# Shaping a nanobody against an acylphosphatase

The starting design is a 126-residue nanobody, modelled with its CDR3 loop lying along a strand of its target, the acylphosphatase of Turneriella parva. All structures and binding effects described here come from computation, and none was measured in a laboratory.

Target sequence: MALKRRRYLISGRVQGVGYRQFACDTARLMKIAGWVRNLPTGEVEAEAQADEVTLQAYEAKLQKGPALARVQQVAIQDLPVNPSENKAFEIRR

Starting nanobody: QVQLVESGGGLVQAGGSLRLSCAVSGRTLSTYAVGWFRQAPGKEREFVAGILWSGGFTYVADSAKGRFTISRDNAKNSVYLQMDSLKPEDTALYYCAALRPRRGFIVNTASNYDYWGQGTQVTVSS

Predicted starting complex, target first:
């Protein structure tokens, strides 16, 4: 039940293929707080906060991605939990 | 096999600067990321900074943010840690480490790293 927060850097063929919408829809279904955005360098960046079991399931979805994506790598950074976080998962600019 | 050799440690006064180098040799195609970790006596090894080898994306621990910069020189197969505004609490043995290619990994967790250097001592006096 302990919350964890993680930042994800997703590389590969991951922009222009519906990845952000996929990540956001999946997170909302799983009741994960956080956000996702495209980076100008071609990666997708996300943050997610939930219990570890939920994040592990989310990470499996991120590794697969939507049908048109080719995910090469998901680099994960553990972050401090944000205890005031209670907003729905969103796509950021 | 990947080999890592750190250099550039030493004694410096608080507020000073040091630049650590990590020379990476062997099969460089077996490297996805290089990280710097440090260990003070009686403490756990902690993440300082990391760099993804192919993309150059960098990570810096909160304790070092704004003071330390990680970079690489592909021609010399080297990774550098520029440490500015040094504090006595930065005193530690500094290690560079390399991570083999894989689809998912946690960049700031020491157990994810496959190859380690011998370490270079940094001592910051007050």
């Amino acid at each position: 039940m302990a919350l964890k927060r993680r930042r994800y850097l997703i590389s590969g063929r991951v922009q222009g293929v519906g990845y952000r919408q996929f990540a956001c829809d999946t997170a909302r279904l799983m009741k994960i707080a956080g956000w996702v955005r495209n980076l100008p360098t071609g990666e997708v960046e996300a943050e997610a906060q939930a219990d570890e079991v939920t994040l592990q399931a989310y990470e499996a979805k991120l590794q697969k991605g939507p049908a048109l994506a080719r995910v090469q790598q998901v680099a994960i950074q553990d972050l401090p939990v944000n205890p005031s976080e209670n907003k729905a998962f969103e796509i950021r600019r | 096999q990947v080999q890592l050799v750190e250099s550039g440690g030493g004694l410096v006064q608080a507020g000073g600067s040091l630049r650590l180098s990590c020379a990476v040799s062997g099969r460089t195609l077996s490297t996805y990321a290089v990280g710097w970790f440090r260990q003070a006596p009686g403490k756990e090894r902690e993440f300082v900074a990391g760099i993804l080898w192919s993309g150059g994306f960098t990570y810096v621990a909160d304790s070092a943010k704004g003071r330390f910069t990680i970079s690489r020189d592909n021609a010399k197969n080297s990774v550098y840690l520029q440490m500015d505004s040094l504090k006595p609490e930065d005193t530690a043995l500094y290690y560079c480490a390399a991570l083999r290619p894989r689809r998912g990994f946690i960049v700031n967790t020491a157990s994810n790293y496959d190859y380690w250097g011998q370490g270079t001592q940094v001592t910051v006096s007050s």

Residues are numbered sequentially along each chain, not by an antibody scheme. In CDR3, R103, F105 and V107 pair their backbones with the target's V74 and I76, as neighbouring strands do in a sheet. R103 also hydrogen-bonds to the backbone of target Q63 and V71, and N108 to that of D78. From CDR2, F57 rests on target L9 and L39, and Y59 on Q77. From CDR1, Y32 meets target Q73.

Each round makes a swap in the template, the highest-ranking design up to that point, and compares the result with it. Swapped residues always belong to the nanobody.

## The end of the paired strand and the CDR2 patch

Round 1 tries N108→R. The asparagine lies against target Q77 and D78 and hydrogen-bonds to the D78 backbone. Does a positive side chain suit a spot beside an aspartate? Predicted affinity is far lower, and the variant has no reliable placement on the target. Arginine could in principle pair with D78, but it is probably too long to reproduce the short amide's backbone bond.

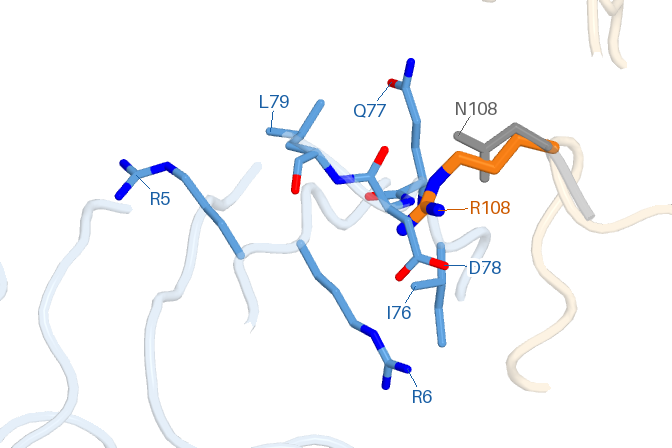
N108→R is overlaid on the template's pose near target Q77 and D78, with the old side chain gray, the new one orange and the target's residues blue. Each close-up shows one of several predicted models, with close polar atoms joined by dashes; only those that persist from model to model count as bonds in the text.

In CDR2, L52 only grazes target L9 and A75. Can so light a contact be trimmed by L52→V in round 2? The variant ranks lower, and its position on the target becomes uncertain. Valine is shorter and branches nearer the backbone, so it may leave a gap or support the neighbouring loops less well.

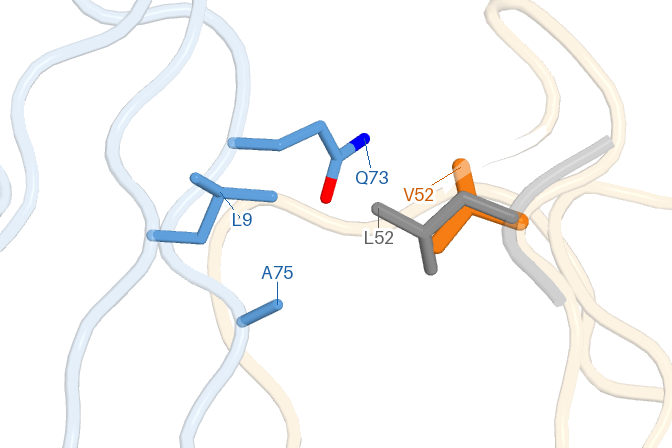
L52→V is shown with target L9, Q73 and A75.

Round 3 makes F57→Y, adding a hydroxyl to the ring that rests on target L9 and L39. What does a polar tip do on this greasy patch? Computed binding goes up, and Y57 enters the template. The ring keeps L9 and gives up L39, while the tyrosine hydrogen-bonds to target E45. The likely benefit is that one side chain now serves both the leucine and the acid beside it.

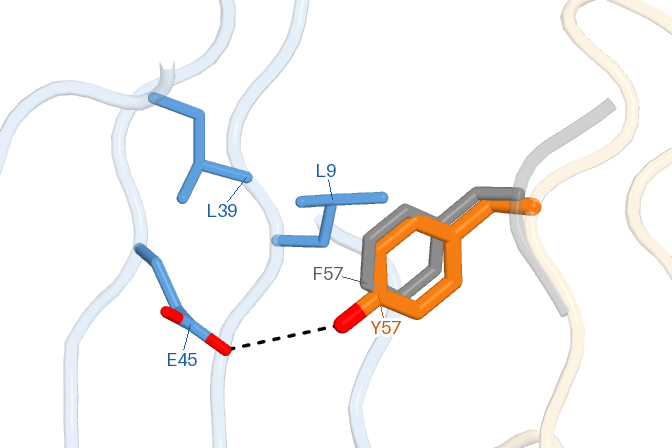
F57→Y is shown with target L9, L39 and E45.

## CDR3 along the target's strand

F105 covers target Q73 and A75 while its backbone bonds to V74 and I76. Threonine is common in sheets, so can F105→T do the same work in round 4? The variant is predicted to bind far worse, with no dependable bound arrangement. Backbone pairing is still chemically possible, which suggests that the ring's broad surface helps hold the loop in place.

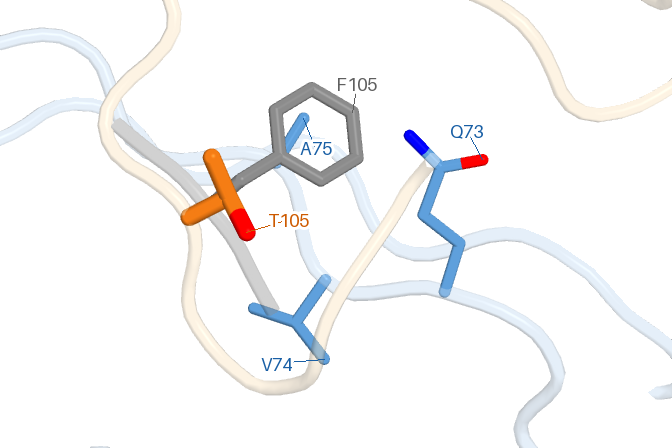
F105→T is shown with target Q73, V74 and A75.

Round 5 makes N108→V, at the residue that touches target Q77 and bonds to the D78 backbone. Is a compact, nonpolar side chain enough here? It ranks far lower, and the complex cannot be modelled with confidence. Valine is close to asparagine in size, but its side chain cannot form a hydrogen bond, a plausible reason for the drop.

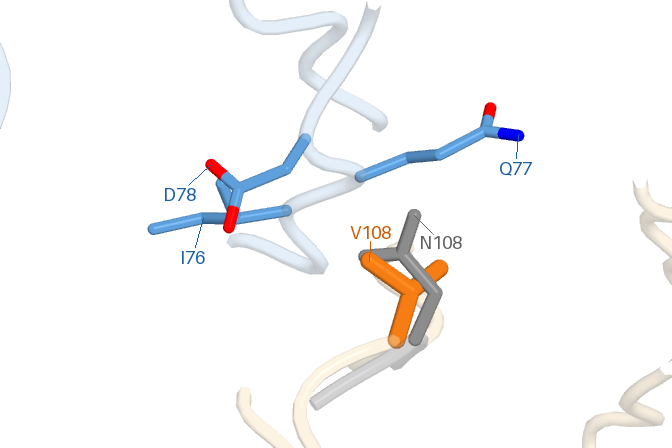
N108→V is overlaid on the template's pose beside target I76, Q77 and D78.

Nanobody I106 sits against target I76, with the target's R6 and D78 nearby. How does the acid introduced by I106→D fare in round 6? Computed binding falls steeply, and no trustworthy pose emerges. Aspartate removes an isoleucine-to-isoleucine contact and may bring a negative charge close to D78. Any attraction to R6 apparently does not make up for that.

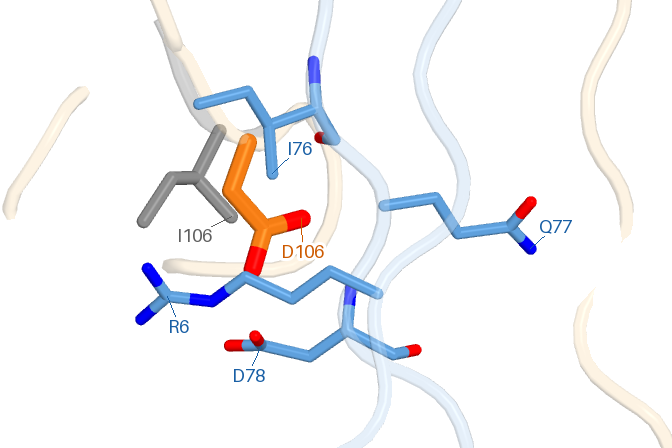
I106→D is overlaid on the template's pose among target R6, I76, Q77 and D78.

## Around the target's Q73, D78 and L9

R102, in CDR3, merely brushes target Q73. Is it free to change, as R102→L has it do in round 7? Predicted affinity is much lower. The leucine makes no lasting contact with the target, and nanobody Y32 loses its hold on Q73. The direct contacts hardly explain a loss this large, though the arginine may help organise the loops around it.

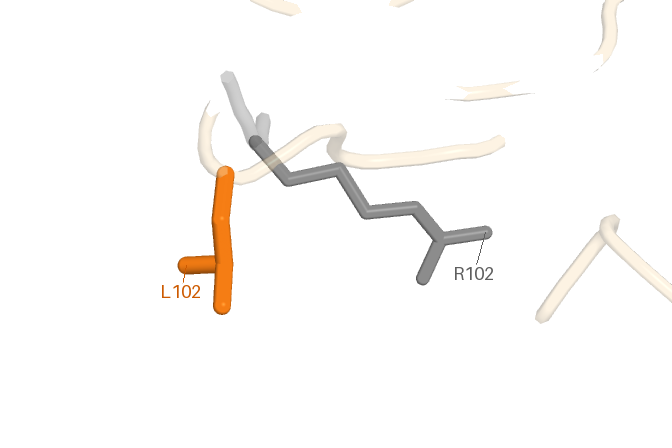
R102→L is shown with no target residue close enough to be drawn.

Round 8 brings N108→Y. Can a ring with a hydroxyl take over the asparagine's contacts with target Q77 and D78, including the backbone bond? The design ranks far lower and has no convincing docked position. Tyrosine can donate a hydrogen bond, but its donor sits at the far end of a rigid ring, probably well beyond where it is needed.

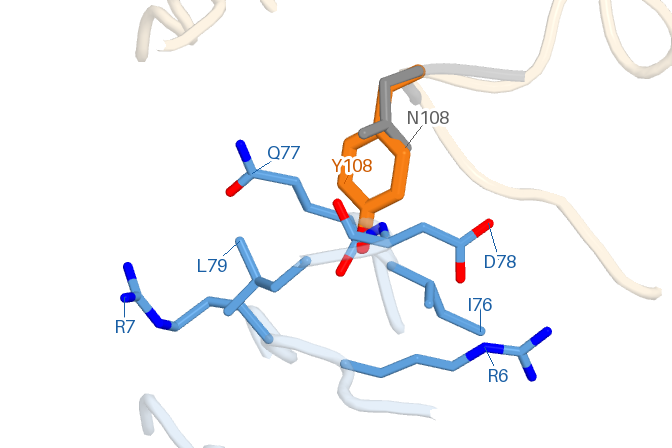
N108→Y is overlaid on the template's pose near target R6, Q77, D78 and L79.

With N108→K, round 9 puts a slender, flexible amine in place of the amide that bonds to the target's D78 backbone. Does flexibility help it fit? This variant is predicted to bind much worse, and its placement is unresolved. As with arginine, an opposite charge near D78 seems no substitute for a short polar group in the proper position.

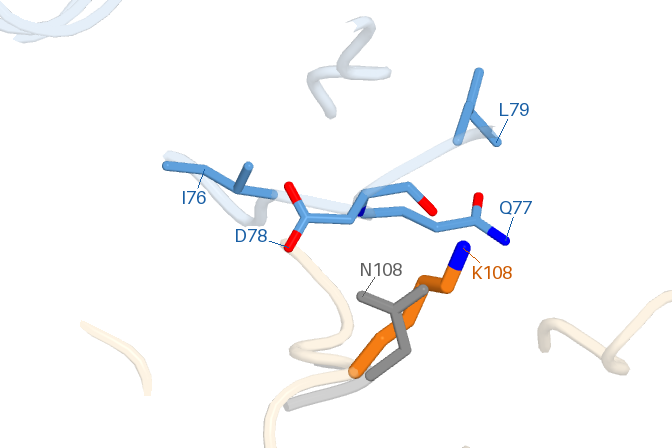
N108→K is overlaid on the template's pose beside target I76, Q77, D78 and L79.

In CDR1, Y32 leans on target Q73. What happens when Y32→F removes just its hydroxyl in round 10? Computed binding goes down. The phenylalanine has no consistent contact with the target, and nanobody F105 also slips off Q73. The hydroxyl probably suits the polar glutamine and helps keep this cluster of side chains together.

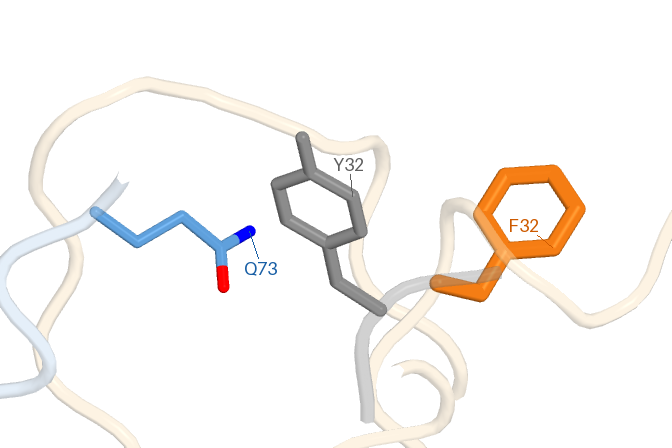
Y32→F is shown with target Q73.

Round 11 tests Y57→P in CDR2, where the tyrosine touches target L9 and hydrogen-bonds to E45. Can a stiffer loop stand in for those contacts? The variant ranks far lower, with no well-defined complex. Proline has neither the tyrosine's reach nor its hydroxyl, and its constrained backbone may also distort the loop.

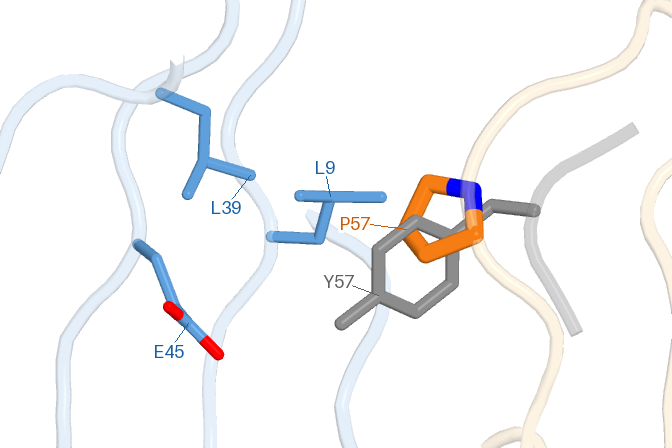
Y57→P is shown with target L9, L39 and E45.

## The CDR3 side chains facing Q73 to D78

Threonine is both small and polar. Can N108→T, in round 12, preserve the asparagine's contact with target Q77 and its bond to the D78 backbone? Predicted affinity drops sharply. T108 bonds to the backbone of target I76 instead, and the nanobody settles in a different position. Its Y57 moves from target L9 to Q72, Y59 moves from Q77 to L9 and A75, and Y32 leaves Q73. This suggests that asparagine helps set how the two strands line up.

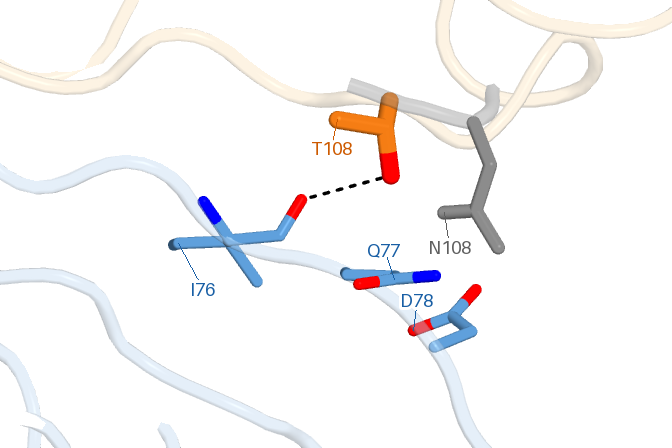
N108→T is shown with target I76, Q77 and D78.

Round 13 makes F105→N, replacing the ring that covers target Q73 and A75 with an amide. Does a polar partner suit the glutamine? The variant is predicted to bind far worse. N105 keeps the backbone bond to I76 but loses the one to V74, along with the side-chain packing. Nanobody R103 loses its bonds to the Q63 and V74 backbones, and N108 no longer lies against D78. The ring appears to steady the loop on both sides of it.

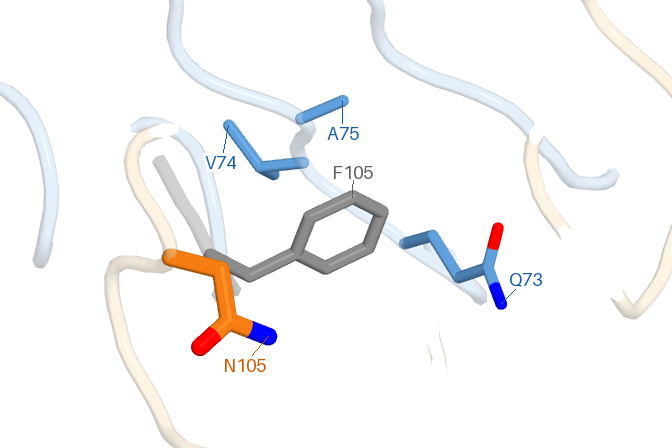
F105→N is shown with target Q73, V74 and A75.

Round 14 repeats N108→R, again replacing the amide that meets target Q77 and D78. Does the answer change now that the template carries Y57? It ranks far lower once more, with no reliable pose. The tyrosine in CDR2 apparently cannot compensate for what is lost at this end of CDR3.

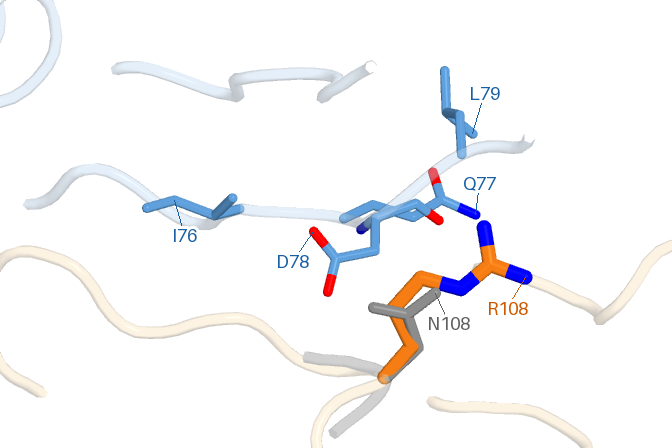
N108→R is overlaid on the template's pose beside target I76, Q77, D78 and L79.

F105→Y, in round 15, keeps the ring over target Q73 and A75 and adds a hydroxyl. How does the same chemical change made at position 57 work here? Computed binding goes down by a large margin, and the binding position is uncertain. No contacts show why, but the ring may occupy a snug space with neither room nor a partner for a hydroxyl.

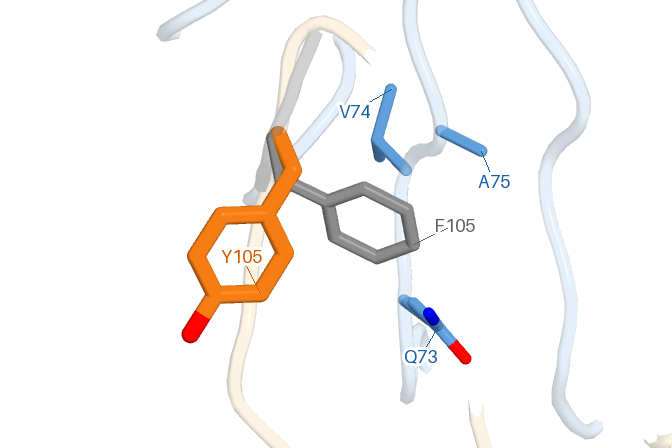
F105→Y is shown with target Q73, V74 and A75.

## Beside the target's Q63 and I76

Nanobody G104 has no side chain and makes only faint contact with target Q63 and V74. Is there room for G104→D in round 16? Predicted affinity is higher, and D104 joins Y57 in the template. The aspartate rests against V74 and forms no salt bridge with the target. The gain may therefore come from filling space or restraining a flexible loop, rather than from charge.

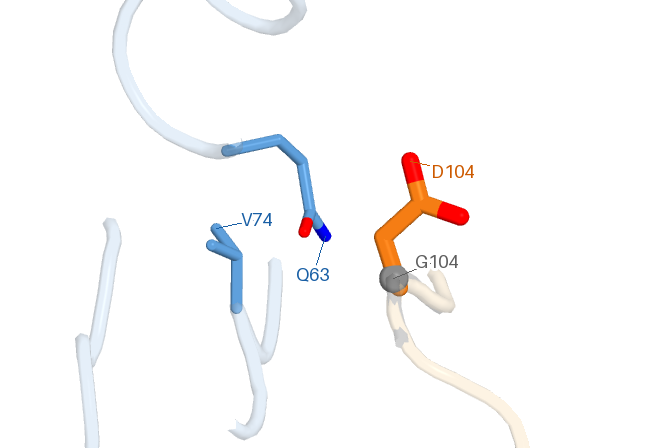
G104→D is shown with target Q63 and V74.

Round 17 tries I106→K at the residue that lies against target I76. Can lysine's long hydrocarbon stem serve there while its tip carries a charge? The design ranks far lower. K106 does keep the I76 contact and forms a salt bridge with target D78, but it also comes close to the positive R6. Nanobody L52 loses target A75, and R103 loses its bond to the Q63 backbone. Repulsion and the disturbed fit probably outweigh the new ion pair.

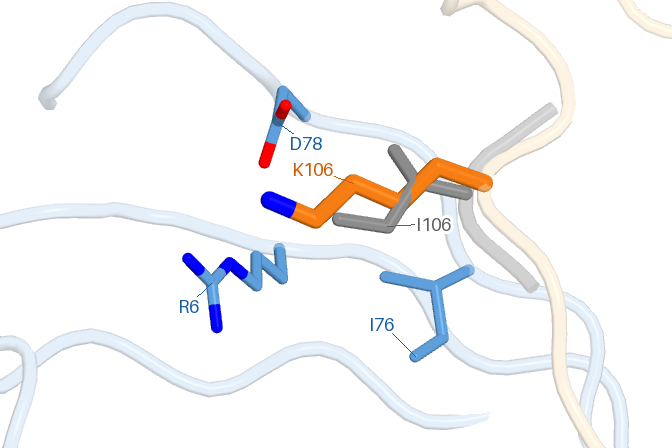
I106→K is shown with target R6, I76 and D78.

The template's D104 touches target V74. What follows when D104→T exchanges the acid for a neutral, branched side chain in round 18? Computed binding goes up, and T104 replaces D104 in the template. The threonine hydrogen-bonds to target Q63 and nestles against Q63, V74 and I76. Nanobody R103 gives up bonds to the Q63 side chain, though it still reaches that residue's backbone. Threonine likely suits this mixed surface by offering a hydroxyl to the glutamine and a methyl to the nonpolar residues.

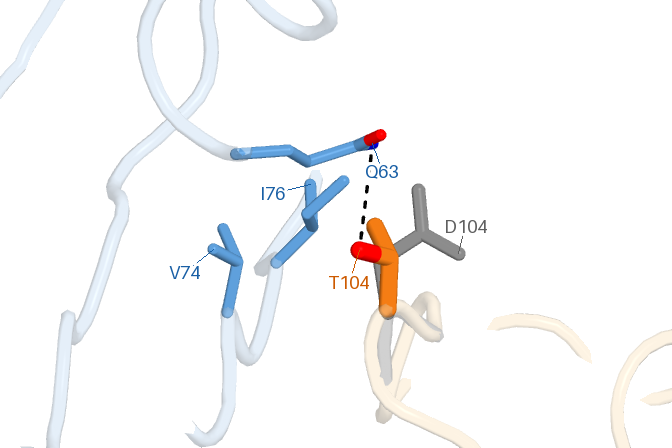
D104→T is shown with target Q63, V74 and I76.

Round 19 returns to I106→K, replacing the isoleucine that touches target I76. How does lysine do with T104 nearby? The variant is predicted to bind worse, though the drop is smaller than before, and the template keeps I106. K106 touches I76 and D78 and forms the salt bridge, still close to R6. Nanobody Y32 gains a hydrogen bond to target Q73 and Y57 gains contact with E45, but L52 comes away from A75 and T104 from its packing against Q63. The charge again seems to cost more than it brings.

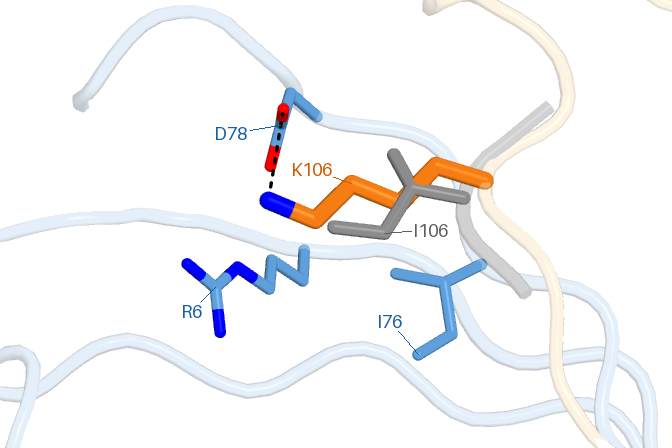
I106→K is shown with target R6, I76 and D78.

## The complex as a whole

The top-ranking design is the one from round 18, which differs from the start by F57→Y + G104→T. It is predicted to bind far better than the starting nanobody, and its interface is modelled with confidence. In this final model Y57 still rests on target L9, but its bond to E45 is not evident, so that explanation for its benefit remains tentative.

Final nanobody: QVQLVESGGGLVQAGGSLRLSCAVSGRTLSTYAVGWFRQAPGKEREFVAGILWSGGYTYVADSAKGRFTISRDNAKNSVYLQMDSLKPEDTALYYCAALRPRRTFIVNTASNYDYWGQGTQVTVSS

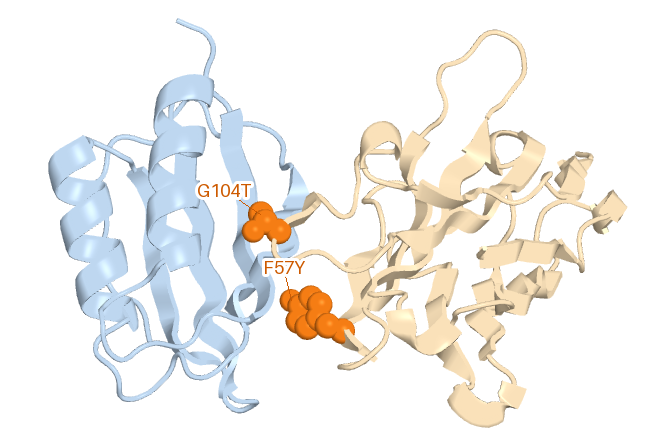
The whole final complex is shown with the target pale blue, the nanobody pale orange and the side chains that differ from the start as orange spheres.

## What this target wants

The predictions favor a binder whose CDR3 pairs backbone to backbone with the target's V74 and I76, with closely fitting side chains along that stretch. On the nanobody, these are R103 reaching the Q63 and V71 backbones, a threonine at 104 serving both polar Q63 and nonpolar V74 and I76, and phenylalanine at 105 over Q73 and A75. They continue with an uncharged, hydrophobic I106 against I76, V107 against Q77, and asparagine at 108 bonding to the D78 backbone.

Around that core, the predictions favor leucine at 52 against target A75 and tyrosine at 57 over L9, while Y59, never varied, rests on Q77. They also favor keeping Y32 and R102, although neither is prominent in the final interface.

They argue against proline at 57, against a smaller polar residue or an added hydroxyl at 105, and against every replacement tried for N108. They also disfavor either charge at 106, where the target's R6 and D78 lie close together and a partner for one risks repelling the other.